Designing a minibinder for a Pseudomonas DUF7693 protein

The surface covered by the binder is a mostly helical patch, edged by loops, on a DUF7693 domain-containing protein from Pseudomonas. The binder is a 70-residue chain with three helices. Every structure here is computed, and every effect reflects how a predicted interface is rated, with nothing measured.

The target, which may be one domain of the protein: MTPTGETLFLQTNPPTQPRPALSAREVCQILRDAALQTRHLQCLDTRSPVQVDIEGWRLTLDFDGKHLRHCQSCVCPAGREGLFEDWQRYGTDPVSLLSTWELAQIERLLSEGCRST

The starting binder: EDDDDDDDEEEIMKLIQQVVDKLKEKKKNPGDKTIESQILKLGDKLEKKVKKNGMDFGDVLDKLNDYFNS

Predicted complex (target, then binder):
């Protein structure tokens, strides 16, 4: 099974055929849009791991209150999903594809948006 | 005094404004990859200039965000 060994265990994805998993580049673009503030980032859950919504994209981020380490998962509005473990097969994740200034921008947005009180 | 730092700060402020202007253009033309590429190049230039001057890039991003949201 050359492409994946894709299995339907747990059904973590809705029908995946022909809908491939989210690529790290697709999720990086969403994070980049949030960093550039062309899309609105809303914090949904301030407890680690942080959950955010970026205009219909739901991301679970490994953010410790100061540094964003990686994106654990993302679900796009169409229901496609991406997982950190899958992205690592390409040697990266969406956060690692950001420039340092884009990453710093997101860390500032998370610090301000996910610090509620 | 060594007021060359003021010239670098002026250039940093100019870069901030250029990024803000391009971000506003991006919102008007969200599918335009040329605008996105320009924003990323300007942002990278801004970061390098800020770090070369020993400034806190987080403070610069706060100013950029204030300008963009104003």
């Amino acid at each position: 099974m050359t492409p994946t060994g894709e299995t339907l265990f747990l059904q973590t994805n809705p029908p995946t055929q022909p809908r491939p998993a989210l690529s790290a580049r697709e999720v990086c673009q969403i994070l980049r849009d949030a960093a550039l503030q062309t899309r609105h980032l809303q914090c949904l859950d301030t407890r680690s791991p942080v959950q955010v919504d970026i205009e219909g994209w739901r991301l679970t981020l490994d953010f410790d209150g100061k540094h964003l380490r990686h994106c654990q998962s993302c679900v796009c509005p169409a229901g496609r999903e991406g997982l950190f473990e899958d992205w690592q097969r390409y040697g990266t994740d969406p956060v690692s594809l950001l420039s340092t200034w884009e990453l710093a921008q997101i860390e500032r947005l998370l610090s301000e948006g996910c610090r509620s009180t | 005094e060594d007021d060359d730092d003021d010239d670098d700060e002026e250039e940093i402020m100019k870069l901030i404004q250029q990024v803000v202007d391009k971000l506003k253009e991006k919102k008007k033309n969200p599918g335009d990859k040329t605008i996105e590429s320009q924003i990323l190049k300007l942002g990278d230039k801004l970061e390098k200039k800020v770090k070369k001057n020993g400034m806190d890039f987080g403070d610069v991003l706060d100013k950029l965000n204030d300008y963009f949201n104003s």

Each step mutates the running best and is compared with it. The starting binder fills that role first, although it has no reliable placement on the target.

What happens with L40W in the binder's second helix and D62Y in its third? Neither original residue has contacts that can be trusted. The pair underperforms in silico and is dropped. The variant also lacks a dependable placement, so contacts cannot explain the decline.

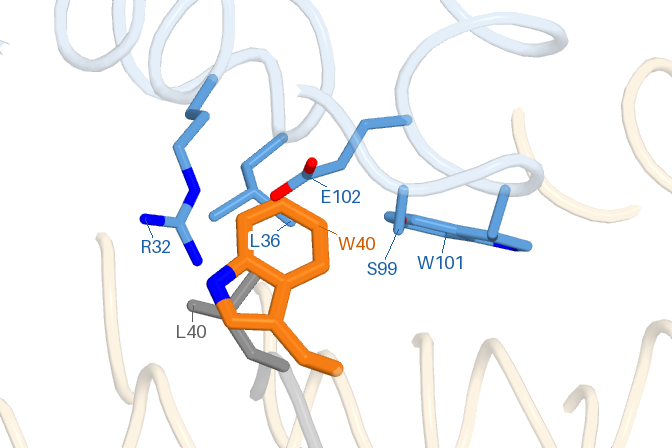
L40W near target Arg32, Leu36, Trp101 and Glu102, with the old side chain gray, the new one orange and target residues blue. Dashes in these pictures mark polar contacts in a single prediction; a bond that most other predictions lack is treated as absent in the text.

How does the starting binder respond to K26L in the first helix together with F57L, G58N and F68L in the third? Again, the old residues have no established partners. This step is predicted to be very helpful and becomes the running best. The binder now docks, with Leu26 against target Leu36 and Thr38, and Leu57 against target Thr100 and Trp101. Asn58 grazes target Ala104 and Arg108, and Leu68 grazes target Gln37. Leucines plausibly suit these nonpolar contacts, but no single mutation can be credited.

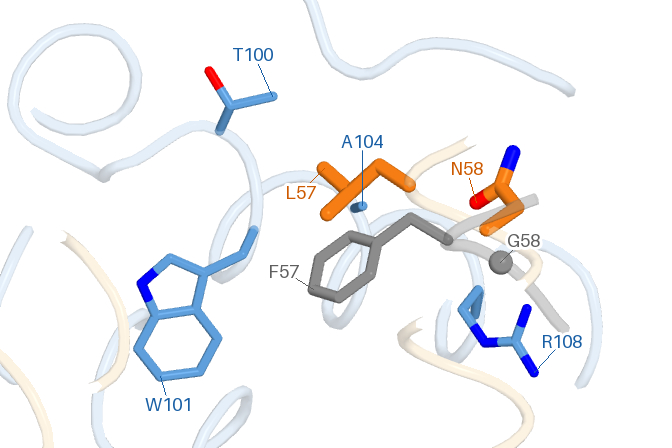
F57L and G58N with target Thr100, Trp101, Ala104 and Arg108.

What follows from I39W and E47Y in the second helix? Binder Ile39 rests on target Trp101, while binder Glu47 lies against target Thr100 and Trp101 and hydrogen-bonds to the threonine. The variant underperforms badly in silico and is discarded. It has no reliable placement, perhaps because the added rings crowd the target's tryptophan.

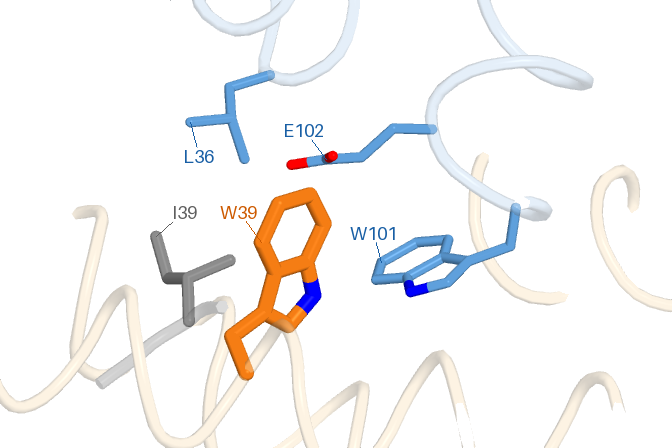
I39W with target Leu36, Trp101 and Glu102.

How do L61I and L68A fare in the third helix? Binder Leu61 sits against target Ala104 and Gln105, and binder Leu68 only brushes target Gln37. The pair is predicted to be very harmful and is rejected. The docking becomes uncertain. Isoleucine branches nearer the backbone than leucine and may fit less well, while alanine gives up nonpolar surface.

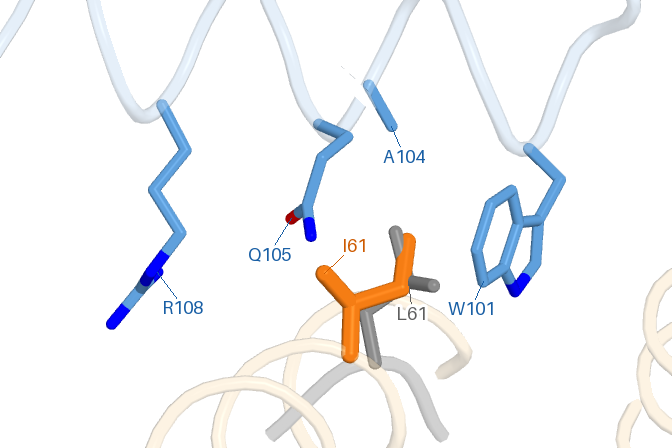
L61I with target Trp101, Ala104, Gln105 and Arg108.

What comes of reversing two charges with D44K and E47K? Binder Asp44 lightly touches target Ser99 and Trp101, and binder Glu47 has its hydrogen bond to target Thr100. This step underperforms by a wide margin in silico and is not kept. No dependable placement remains, possibly because lysine cannot accept hydrogen bonds as a carboxylate does.

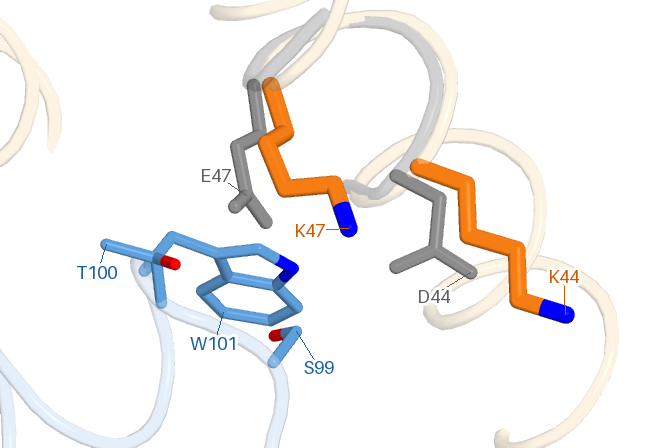
E47K and D44K, laid onto the earlier design's pose, with target Ser99, Thr100 and Trp101.

What does N53V do on its own? Binder Asn53, in the second helix, has no consistent contact with the target. The mutation is predicted to be helpful and joins the running best. Valine has no steady partner either, but binder Glu47 gains a hydrogen bond to the backbone of target Trp101, and binder Leu61 now reaches target Arg108. The effect seems indirect, perhaps through how the binder's helices settle together.

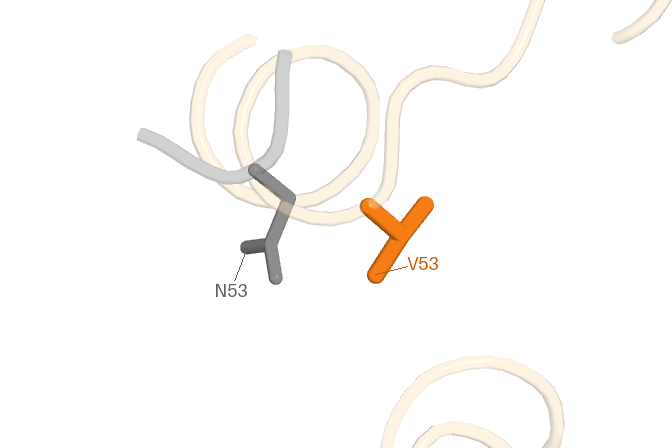
N53V, with no target residue near enough to draw.

Where do L23S, L26I, L40Y and D44E lead? In the first helix, Leu23 leans on target Leu36 and Leu26 on target Thr38. In the second, Leu40 meets target Arg32, Trp101 and Glu102, and Asp44 hydrogen-bonds to target Trp101. The set is predicted to be strongly harmful and is abandoned. All the new side chains merely skim the target, and binder Glu47 loses its bond to the backbone of target Trp101. Binder Leu64 and Leu68 gain contacts with target Trp101 and Leu36, respectively, but these apparently cannot offset the looser fit.

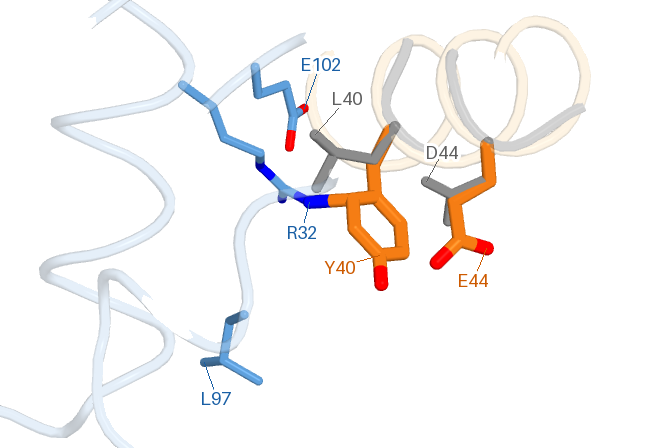
L40Y and D44E, with the old binder laid onto the new pose, near target Arg32, Leu97 and Glu102.

What is the effect of D6A and Q17D in the first helix? Neither original residue steadily touches the target. The pair is predicted to be harmless, with about the same result as before, so the running best stands. The replacements also make no steady contact, which probably explains the indifference.

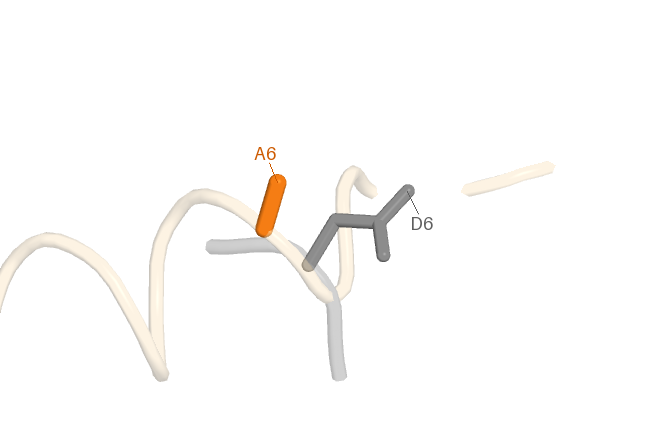
D6A, with no target residue in range.

How does the binder take L26E and L61Q? Its Leu26 rests on target Thr38, and its Leu61 spans target Ala104, Gln105 and Arg108. The variant underperforms severely in silico and is set aside. It no longer docks convincingly. Polar groups are costly to bury without partners, which may be the trouble at either position.

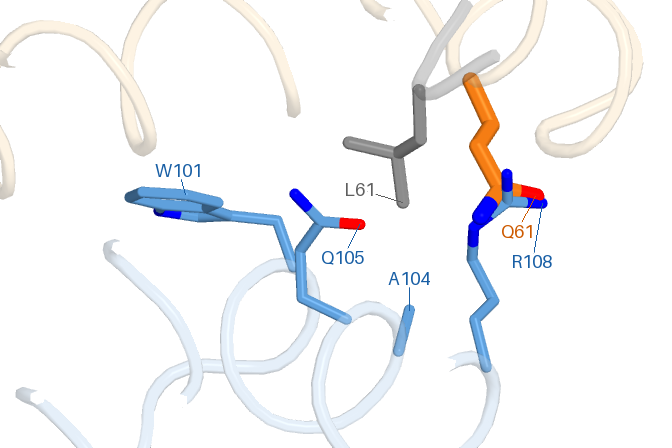
L61Q, laid onto the earlier design's pose, with target Trp101, Ala104, Gln105 and Arg108.

What about L23I, K27R, L40F and G43A together? Binder Leu23 contacts target Leu36, and binder Lys27 contacts target Gln37. Binder Leu40 lies against target Arg32, Trp101 and Glu102, while binder Gly43 just reaches target Trp101. This step is predicted to be very harmful and is dropped. With no trustworthy placement, the cause is unclear, though small changes in shape and bulk could add up.

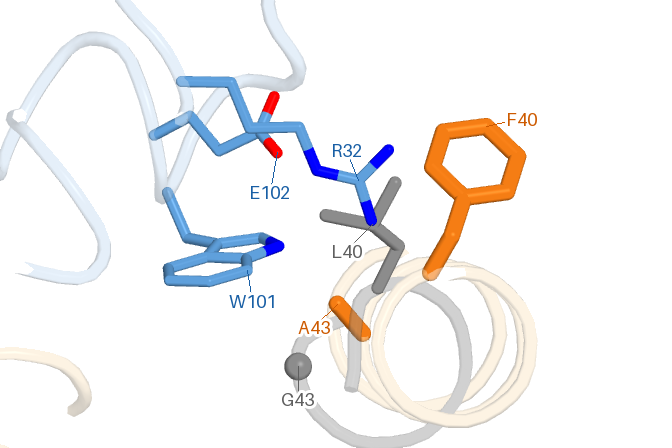
L40F and G43A with target Arg32, Trp101 and Glu102.

What do D21I and L23M bring to the first helix? Binder Asp21 has no regular partner on the target, and binder Leu23 rests on target Leu36. The pair outperforms the running best in silico and replaces it. Met23 keeps the same contact, and Ile21 makes no steady one. Flexible methionine may fit the target's leucine better, or removing the aspartate may favor the helix, but the contacts do not settle it.

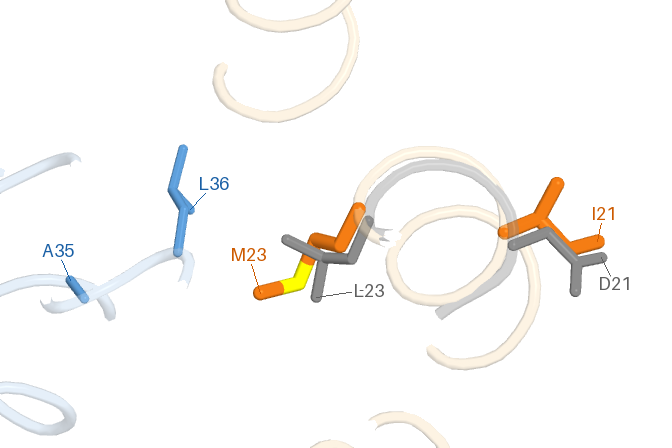
L23M and D21I with target Ala35 and Leu36.

How do G43Y and E47T play out? Binder Gly43 hardly touches target Trp101. Binder Glu47 lies against target Thr100 and Trp101, hydrogen-bonding to both backbones and to the threonine's side chain. The step is predicted to be harmful and is not adopted. Tyr43 and Thr47 both form hydrogen bonds with target Trp101, and binder Tyr43, Leu46, Val50 and Val60 gather against it. However, binder Ile39 loses that tryptophan, and binder Glu36 and Leu40 lose target Arg32. The new contacts seem to come at the expense of more useful ones.

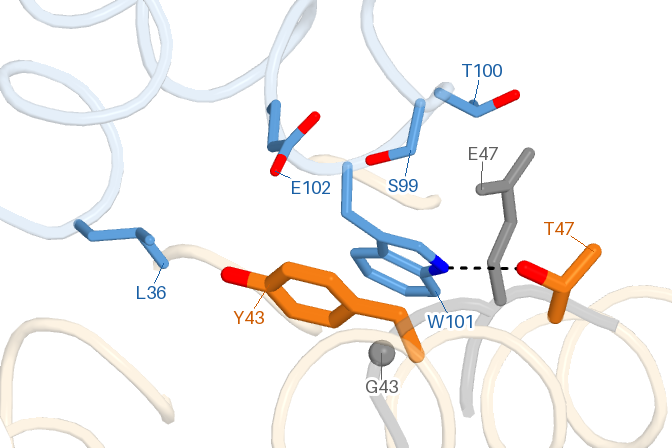
E47T and G43Y with target Leu36, Ser99, Thr100, Trp101 and Glu102.

What results from L40Y and L61V? Binder Leu40 now rests on target Arg32, and binder Leu61 on target Trp101, Ala104, Gln105 and Arg108. In silico, the pair underperforms heavily, and it is discarded. Tyr40 adds target Leu36 and binder Asn65 meets target Arg108, but the shorter Val61 misses target Trp101. Binder Lys33 and Glu36 lose their hydrogen bonds to target Gln29, and that glutamate also leaves target Arg32. The altered bulk may shift the binder away from this polar edge.

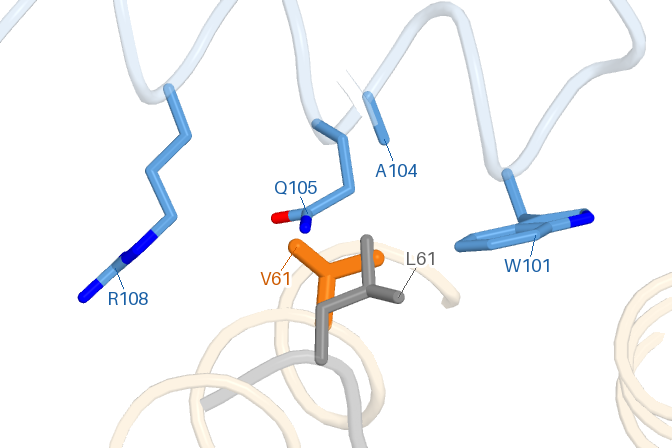
L61V with target Trp101, Ala104, Gln105 and Arg108.

What happens with E36S and I39F? Binder Glu36 hydrogen-bonds to target Gln29 and lies along target Arg32, though it is close to the like charge of target Asp33. Binder Ile39 touches target Leu36 and Trp101. This step is predicted to be highly harmful and is rejected. The placement becomes unreliable. Serine may be too short to reach the glutamine, or phenylalanine too bulky for the site.

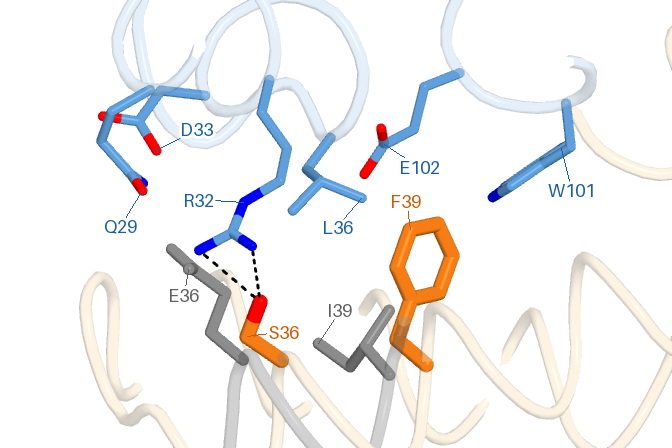
I39F and E36S with target Gln29, Arg32, Asp33, Leu36, Trp101 and Glu102.

And with E36Q and I39M, which replace the same two residues and their contacts? This variant underperforms greatly in silico and is left behind. It too lacks a convincing placement. Glutamine keeps glutamate's length, so the negative charge near target Arg32 may matter, or isoleucine's branched shape may be needed. The two explanations cannot be separated.

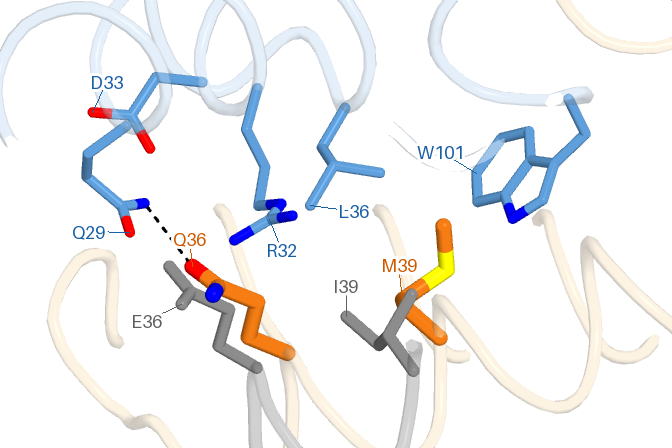
E36Q and I39M with target Gln29, Arg32, Asp33, Leu36 and Trp101.

What do Q18R and E47D do? Binder Gln18, in the first helix, has no steady target contact, while binder Glu47 hydrogen-bonds to target Thr100 and Trp101. The pair is predicted to be helpful and becomes the running best. Arg18 makes no steady contact, and the shorter Asp47 only brushes the glutamate's former partners. The contacts do not explain the gain, but they suggest those hydrogen bonds are dispensable.

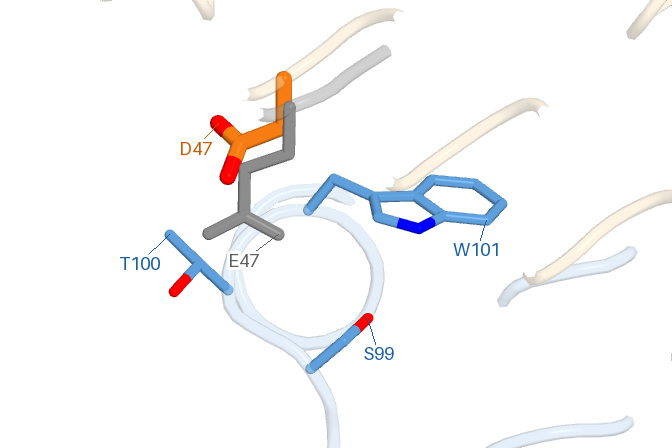
E47D with target Ser99, Thr100 and Trp101.

That design is the best overall, carrying Q18R, D21I, L23M, K26L, E47D, N53V, F57L, G58N and F68L. It far outperforms the start in silico, and its interface is predicted with confidence.

Its sequence: EDDDDDDDEEEIMKLIQRVVIKMKELKKNPGDKTIESQILKLGDKLDKKVKKVGMDLNDVLDKLNDYLNS

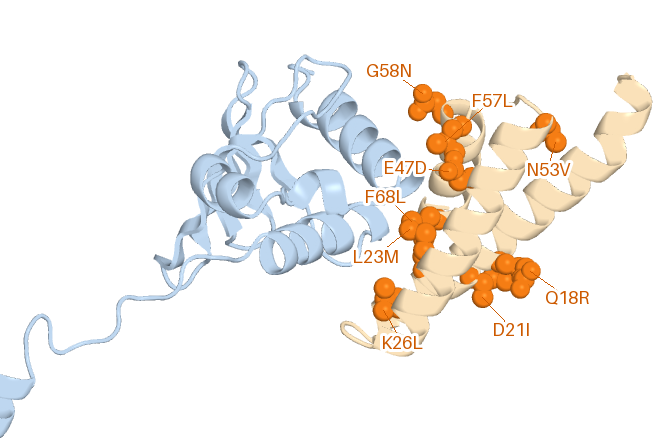
The final complex, with the target pale blue, the binder pale orange and side chains that differ from the start as orange spheres.

For this target, the predictions favor medium-sized nonpolar side chains at the center of the interface. Binder Met23, Leu26 and Ile39 cover target Leu36, while binder Ile39 and Leu57 meet target Trp101. Binder Leu40 lies against target Arg32 and Glu102, and binder Leu61 against target Ala104, Gln105 and Arg108.

Around these, the predictions favor polar partners: binder Lys33 and Glu36 hydrogen-bond to target Gln29, binder Asn65 hydrogen-bonds to target Gln105, and binder Asp62 forms a salt bridge with target Arg108. Binder Lys27 and Leu68 rest on target Gln37. Position 47 fares best when acidic, even without close contact, and positions away from the interface, such as 53, can also matter.

The predictions disfavor aromatic rings at binder positions 39 and 40, polar or beta-branched replacements for Leu26 and Leu61, and loss of the charge at 36 or 47. Each of these was tried only alongside other mutations, so the warnings apply most firmly to those combinations.